Tuning a minibinder against a very short patch repair endonuclease

The surface this binder covers is a mix of helices and loops on the very short patch repair endonuclease from Chryseolinea soli. It includes a helix near the N-terminus, where tryptophan and methionine lie among basic residues, and a patch rich in aromatic side chains, with charged groups around its rim. Nothing here has been tested at the bench, so all structures and all changes in binding are computed predictions.

Target sequence: MDTVTKEKRSWMMSRVGPKNTAPERILSRLLRKNKIRYRKHLKSLPGTPDFTLSELRTVIFVHGCFWHGHKNCKYYKLPDTNSVFWKQKVEANRLRDRTKSRVLKKAGWRVVTVWQCQLRKSEFLDKLFTKLTSE

Starting binder, 82 residues: GIPVREVQLNLPREDLVNFLRKNFGFSEGVAEDVLDDIMDVFAREKDRKGFNDRLADAKSDKEVLAIIHELIILINEREARR

In the starting model, the binder's first two helices gather around target Trp11, while its second and fourth helices meet the aromatic patch at target Phe66, Trp67 and Trp86. Each mutant below adds one mutation to the best design so far and is compared with that design.

Predicted affinity for the Ile72 to Trp mutant goes down sharply. Ile72, in the binder's fourth helix, rests against target Trp67 and Trp86. With tryptophan in its place, the model cannot position the binder reliably, so there are no new contacts to read. Adding an aromatic ring to an aromatic patch can look attractive, but a space that suits isoleucine probably has no room for an indole.

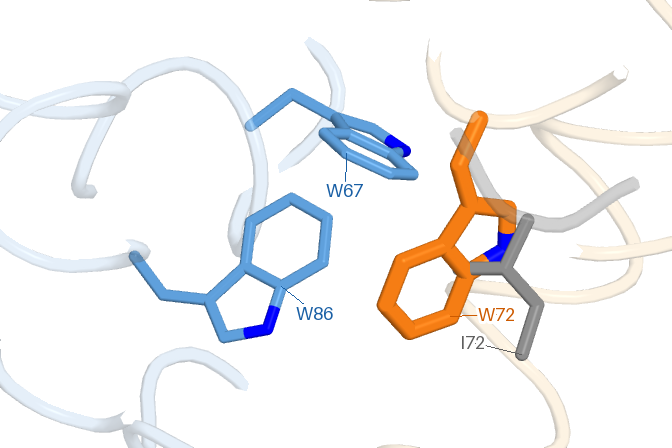
Ile72 to Trp beside target Trp67 and Trp86, with the old side chain in gray, the new one in orange and target residues in blue. The close-ups each come from a single predicted structure, whose polar contacts are dashed; a bond that most other predictions lack is treated as absent in the text.

Modelled binding after Asn76 to Arg deteriorates greatly. One turn farther along the same helix, Asn76 touches the same target tryptophans and forms a hydrogen bond with target Asn93. The arginine mutant has no dependable binding geometry. A small amide can fit closely while satisfying a polar neighbor, and a long, charged side chain is probably unable to do both here.

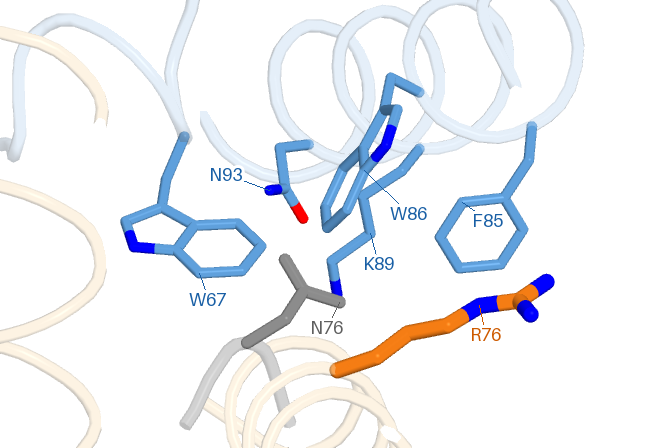
Asn76 to Arg, with target Trp67, Phe85, Trp86, Lys89 and Asn93.

Arg82 to Thr leaves the binder's predicted hold on the target much looser. Arg82, the binder's C-terminal residue, forms a salt bridge with target Glu24 and a backbone hydrogen bond to target Lys100. Where the mutant sits on the target is uncertain. Threonine is short and uncharged, so it may be unable to reach the acidic surface that anchors this end of the binder.

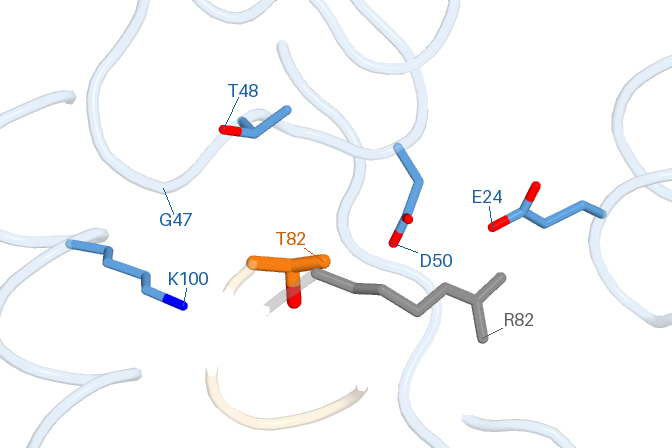
Arg82 to Thr, with target Glu24, Gly47, Thr48, Asp50 and Lys100.

Taken on its own, Arg54 to Met appears to favor binding strongly in the model. Arg54, in the binder's third helix, has no consistent partner on the target, whereas methionine nestles against target Lys8, Trp11 and Met12. The likely explanation is that a flexible hydrophobic chain covers this greasy surface well, while removing a positive charge from beside a basic helix.

The whole binder also shifts. Its first helix gives up contacts with target Glu7, Ser10 and Lys19. In the second helix, Val30 gains target Lys77, Val34 gains target Phe66, and Asp36 forms a salt bridge with target Arg120. The benefit may therefore come partly from the new seating. This mutant becomes the best design so far, and Met54 is carried forward.

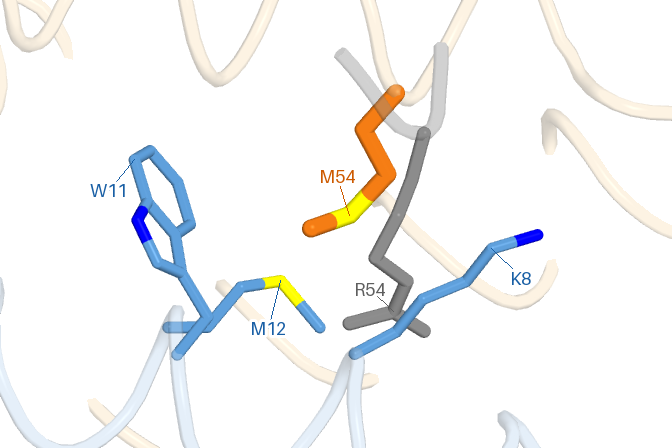
Arg54 to Met, with the old binder laid onto the new pose, beside target Lys8, Trp11 and Met12.

The predicted consequence of Phe42 to Tyr is greatly weakened binding. Phe42 lies in the loop after the binder's second helix and leans on target Trp11 and Arg15. Tyrosine keeps both partners, but binder Asp47 loses its contact with Arg15. The added hydroxyl may crowd this corner or be buried without a hydrogen-bonding partner, although the contacts alone hardly account for so large an effect.

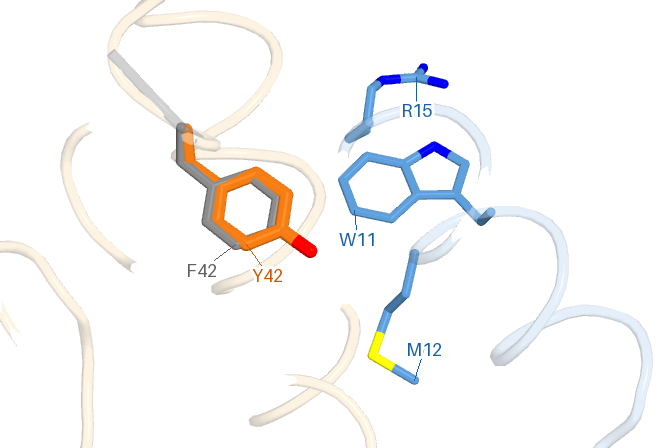
Phe42 to Tyr, with target Trp11, Met12 and Arg15.

Bearing the Glu79 to Gln mutation, the binder is expected to bind the target less strongly. Glu79, late in the fourth helix, lies against target Trp67 and His68 and forms a hydrogen bond with the histidine. Glutamine preserves these interactions, yet binder Asn76 loses touch with target Trp86. Because the two side chains are nearly the same shape, the result suggests that the negative charge matters, perhaps by making a stronger hydrogen bond.

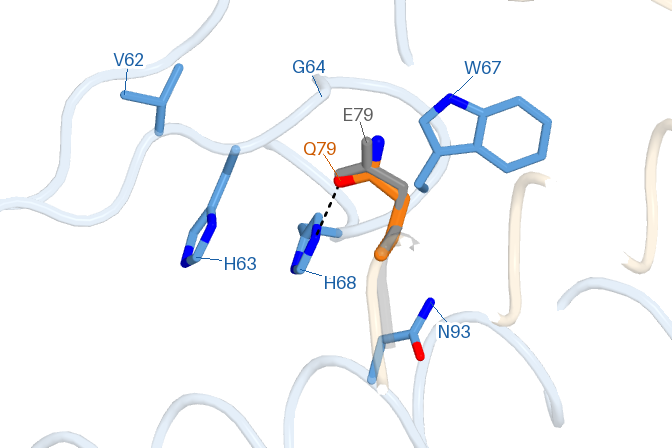
Glu79 to Gln, with target Val62, His63, Gly64, Trp67, His68 and Asn93.

Predicted affinity for the Phe24 to Tyr mutant stays about the same. This residue ends the binder's first helix and, before and after the mutation, forms a hydrogen bond to target Thr81 through its backbone. A main-chain interaction is available to either residue, which probably explains why an extra hydroxyl makes little difference here. Phe24 is retained.

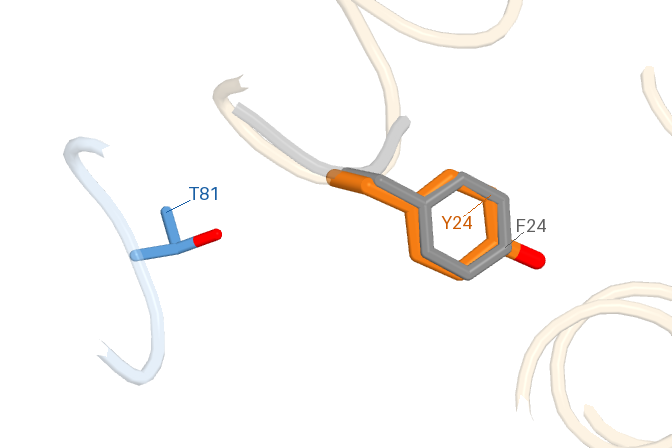
Phe24 to Tyr, beside target Thr81.

Computed binding after Glu79 to His deteriorates. The histidine still lies against target Trp67 and His68, now with a hydrogen bond to Trp67 and a backbone hydrogen bond to His68. Elsewhere, binder Phe26 gains target Trp86, but binder Ile73 and Asn76 both lose it, and the salt bridge from binder Asp33 to target Arg120 disappears. As with glutamine, hydrogen bonding without the negative charge seems insufficient to keep the fourth helix properly seated.

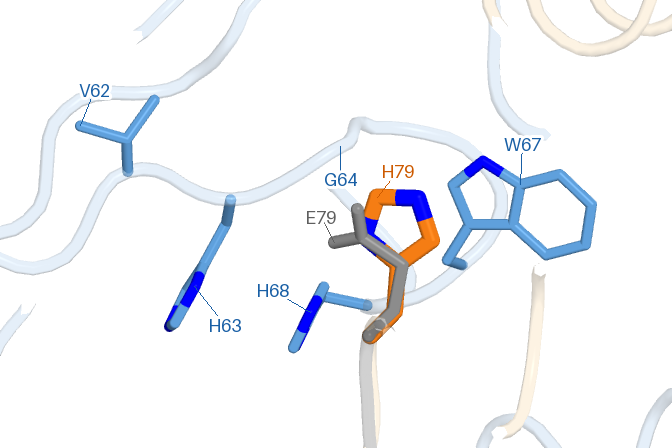
Glu79 to His, with target Val62, His63, Gly64, Trp67 and His68.

Lys62 to Glu leaves the modelled hold on the target much as it was. Lys62, early in the fourth helix, makes no lasting contact, and glutamate only grazes target Thr3. Binder Arg82 also picks up some packing against target Glu24. Even a charge reversal seems to matter little at the fringe of the interface, where water can surround either side chain. The mutation is not kept.

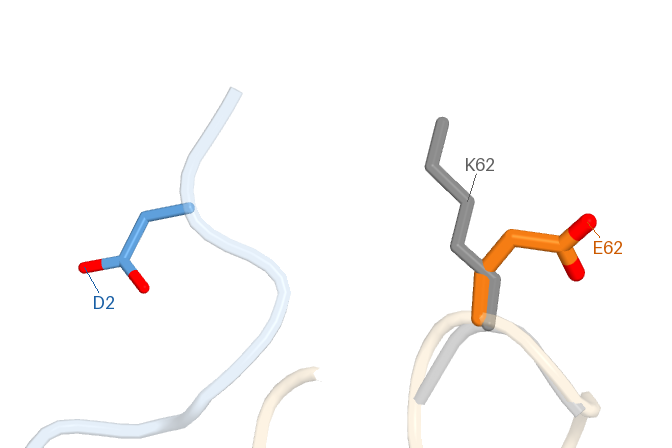
Lys62 to Glu, near target Asp2.

By itself, Phe42 to Met appears neutral for predicted binding. Methionine covers target Trp11 and Arg15 just as phenylalanine does. Together with the tyrosine mutant, this suggests that the loop position needs a nonpolar side chain that fits, and that an aromatic ring is optional. With no clear gain, Phe42 stays.

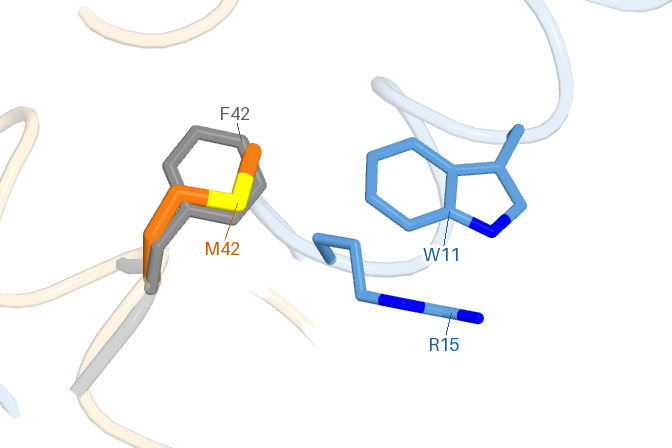
Phe42 to Met, with target Trp11 and Arg15.

The computed consequence of Glu79 to Leu is much weaker binding. Leucine still touches target Trp67 but gives up both the packing and the hydrogen bond with target His68. Binder Val34 loses target Trp67, and binder Ile73 and Asn76 lose target Trp86. A new salt bridge from binder Glu77 to target Lys89 does not make up for this.

All the replacements tried at position 79 remove the charge and separate binder Asn76 from target Trp86. Leucine also removes side-chain hydrogen bonding, which may be why it fares worst.

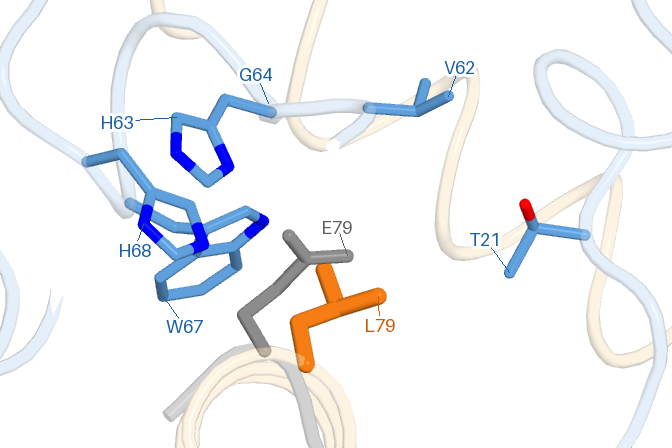
Glu79 to Leu, with target Thr21, Val62, His63, Gly64, Trp67 and His68.

Bearing the Glu63 to Gln mutation, the binder is predicted to bind the target with essentially unchanged strength. Glu63, in the fourth helix, forms a salt bridge with target Lys8, while glutamine merely brushes target Asp2, Thr3 and Lys8. An exposed ion pair often contributes little because water competes for both charges, and that may be the case here. Glu63 remains.

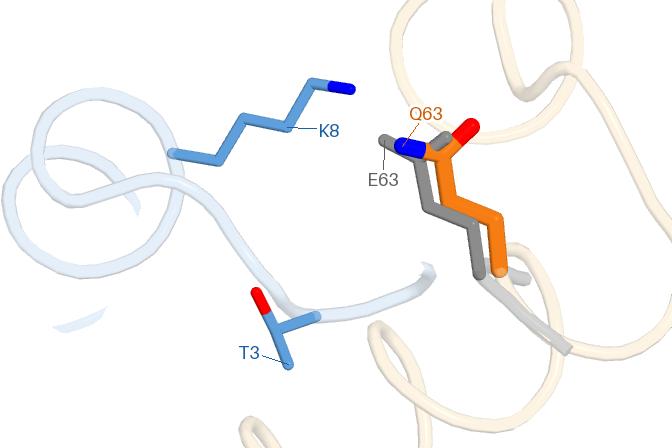
Glu63 to Gln, with target Thr3 and Lys8.

Predicted affinity for the Val30 to Ile mutant goes down steeply. Val30, in the second helix, fits against target Phe66, Tyr76 and Lys77. Isoleucine keeps Phe66 and Lys77 but loses Tyr76. Other pairs also come apart: binder Asp33 from target Tyr75, binder Ile73 from target Trp86, and binder Leu74 from target Val16. The site is probably so snug that one extra carbon nudges the binder away from the surface.

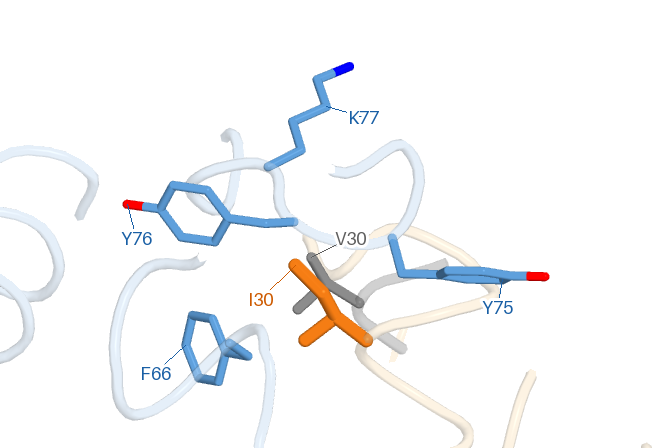
Val30 to Ile, with target Phe66, Tyr75, Tyr76 and Lys77.

Modelled binding after Asp33 to His improves. Asp33, a turn beyond Val30, touches target Tyr75, forms a hydrogen bond with target Gln116 and pairs with target Arg120. Histidine gives up those polar interactions but lies against target Gly64, Cys65, Phe66 and Tyr75, with a hydrogen bond to the backbone of Cys65. Binder Asp37 takes over the bond to Gln116.

A flat, polar ring plausibly suits this spot because it can cover aromatic surface and satisfy a backbone group at the same time. His33 joins Met54 in the best design so far.

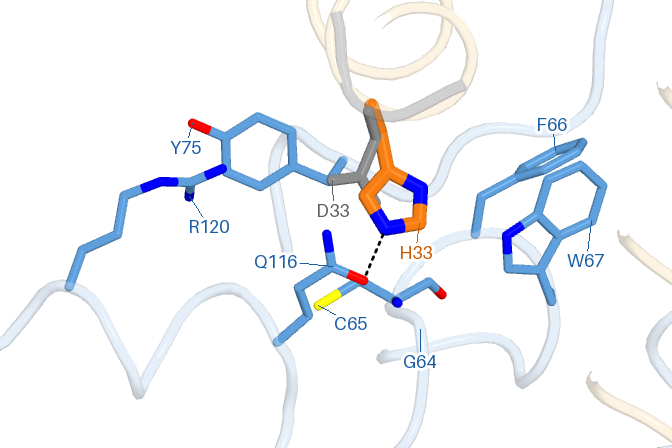
Asp33 to His, with target Gly64, Cys65, Phe66, Trp67, Tyr75, Gln116 and Arg120.

Arg82 to His leaves the expected hold on the target about as it was. In the current design, the terminal arginine forms salt bridges with target Glu24 and Asp50. Histidine instead rests against Asp50 and forms a hydrogen bond with it, keeping the backbone bond to target Lys100, while binder His33 loses its bond to target Cys65.

A full positive charge thus seems dispensable if the side chain can reach the acidic surface and donate a hydrogen bond. Threonine may be too short for that, though it was tried in an earlier design. Arg82 is retained.

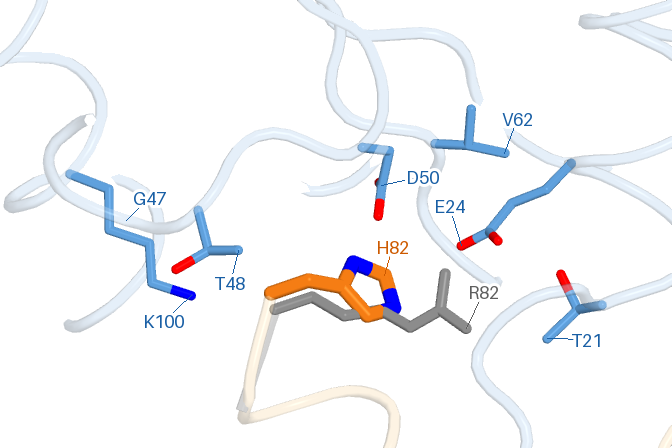
Arg82 to His, with target Thr21, Glu24, Gly47, Thr48, Asp50, Val62 and Lys100.

Taken on its own, Leu74 to His appears to disfavor binding in the model. Leu74, in the fourth helix, sits against target Met12 and Met13. Histidine keeps both and adds target Val16, and binder Asp57 gains a salt bridge with target Lys8. However, binder Glu70 loses its packing against target Arg9 and Met12. A polar ring is probably a poor match for these nonpolar neighbors, even though it reaches more of them. Leu74 stays.

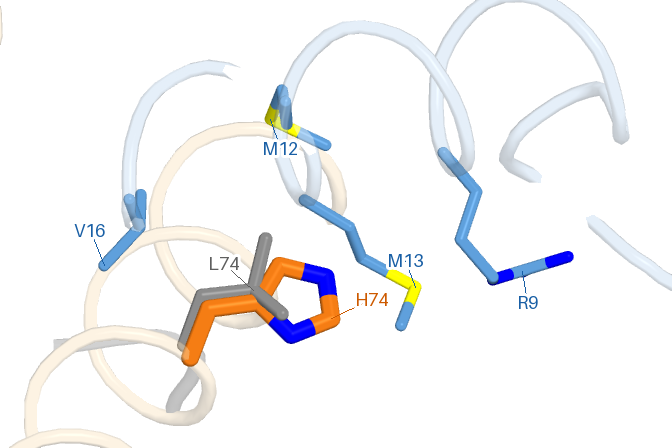
Leu74 to His, with target Arg9, Met12, Met13 and Val16.

The best design overall carries Arg54 to Met and Asp33 to His. It is predicted to bind far better than the starting design, and its interface is modelled with confidence.

Final binder: GIPVREVQLNLPREDLVNFLRKNFGFSEGVAEHVLDDIMDVFAREKDRKGFNDMLADAKSDKEVLAIIHELIILINEREARR

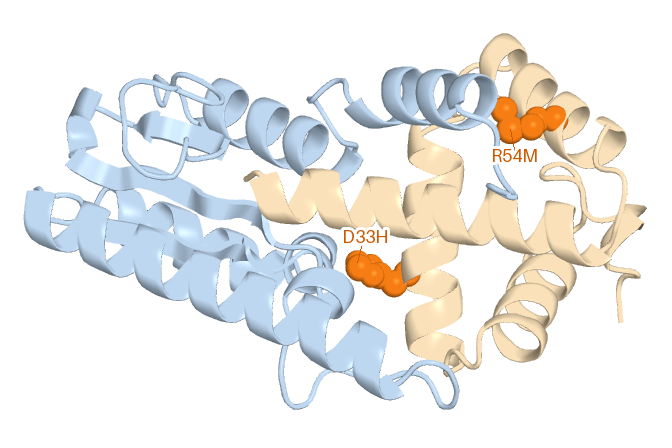
The whole final complex, with the target in pale blue, the binder in pale orange and the side chains that differ from the start as orange spheres.

Against this target, the predictions favor nonpolar cover for the helix bearing Trp11, Met12 and Met13: methionine at binder position 54, leucine at 74, and phenylalanine or methionine at 42. On the aromatic patch they favor a close fit from compact side chains, namely binder Val30, Ile72 and Asn76, with His33 reaching the target backbone. They also favor glutamate at binder position 79, facing target His68, and arginine or histidine at 82, facing the acidic surface around target Asp50.

Binder positions 24, 62 and 63 tolerate the changes tried but gain nothing clear from them. The changes the predictions argue against are extra bulk at binder positions 30, 72 and 76, tyrosine at 42, histidine at 74, loss of the acid at 79, and a side chain as short as threonine at 82.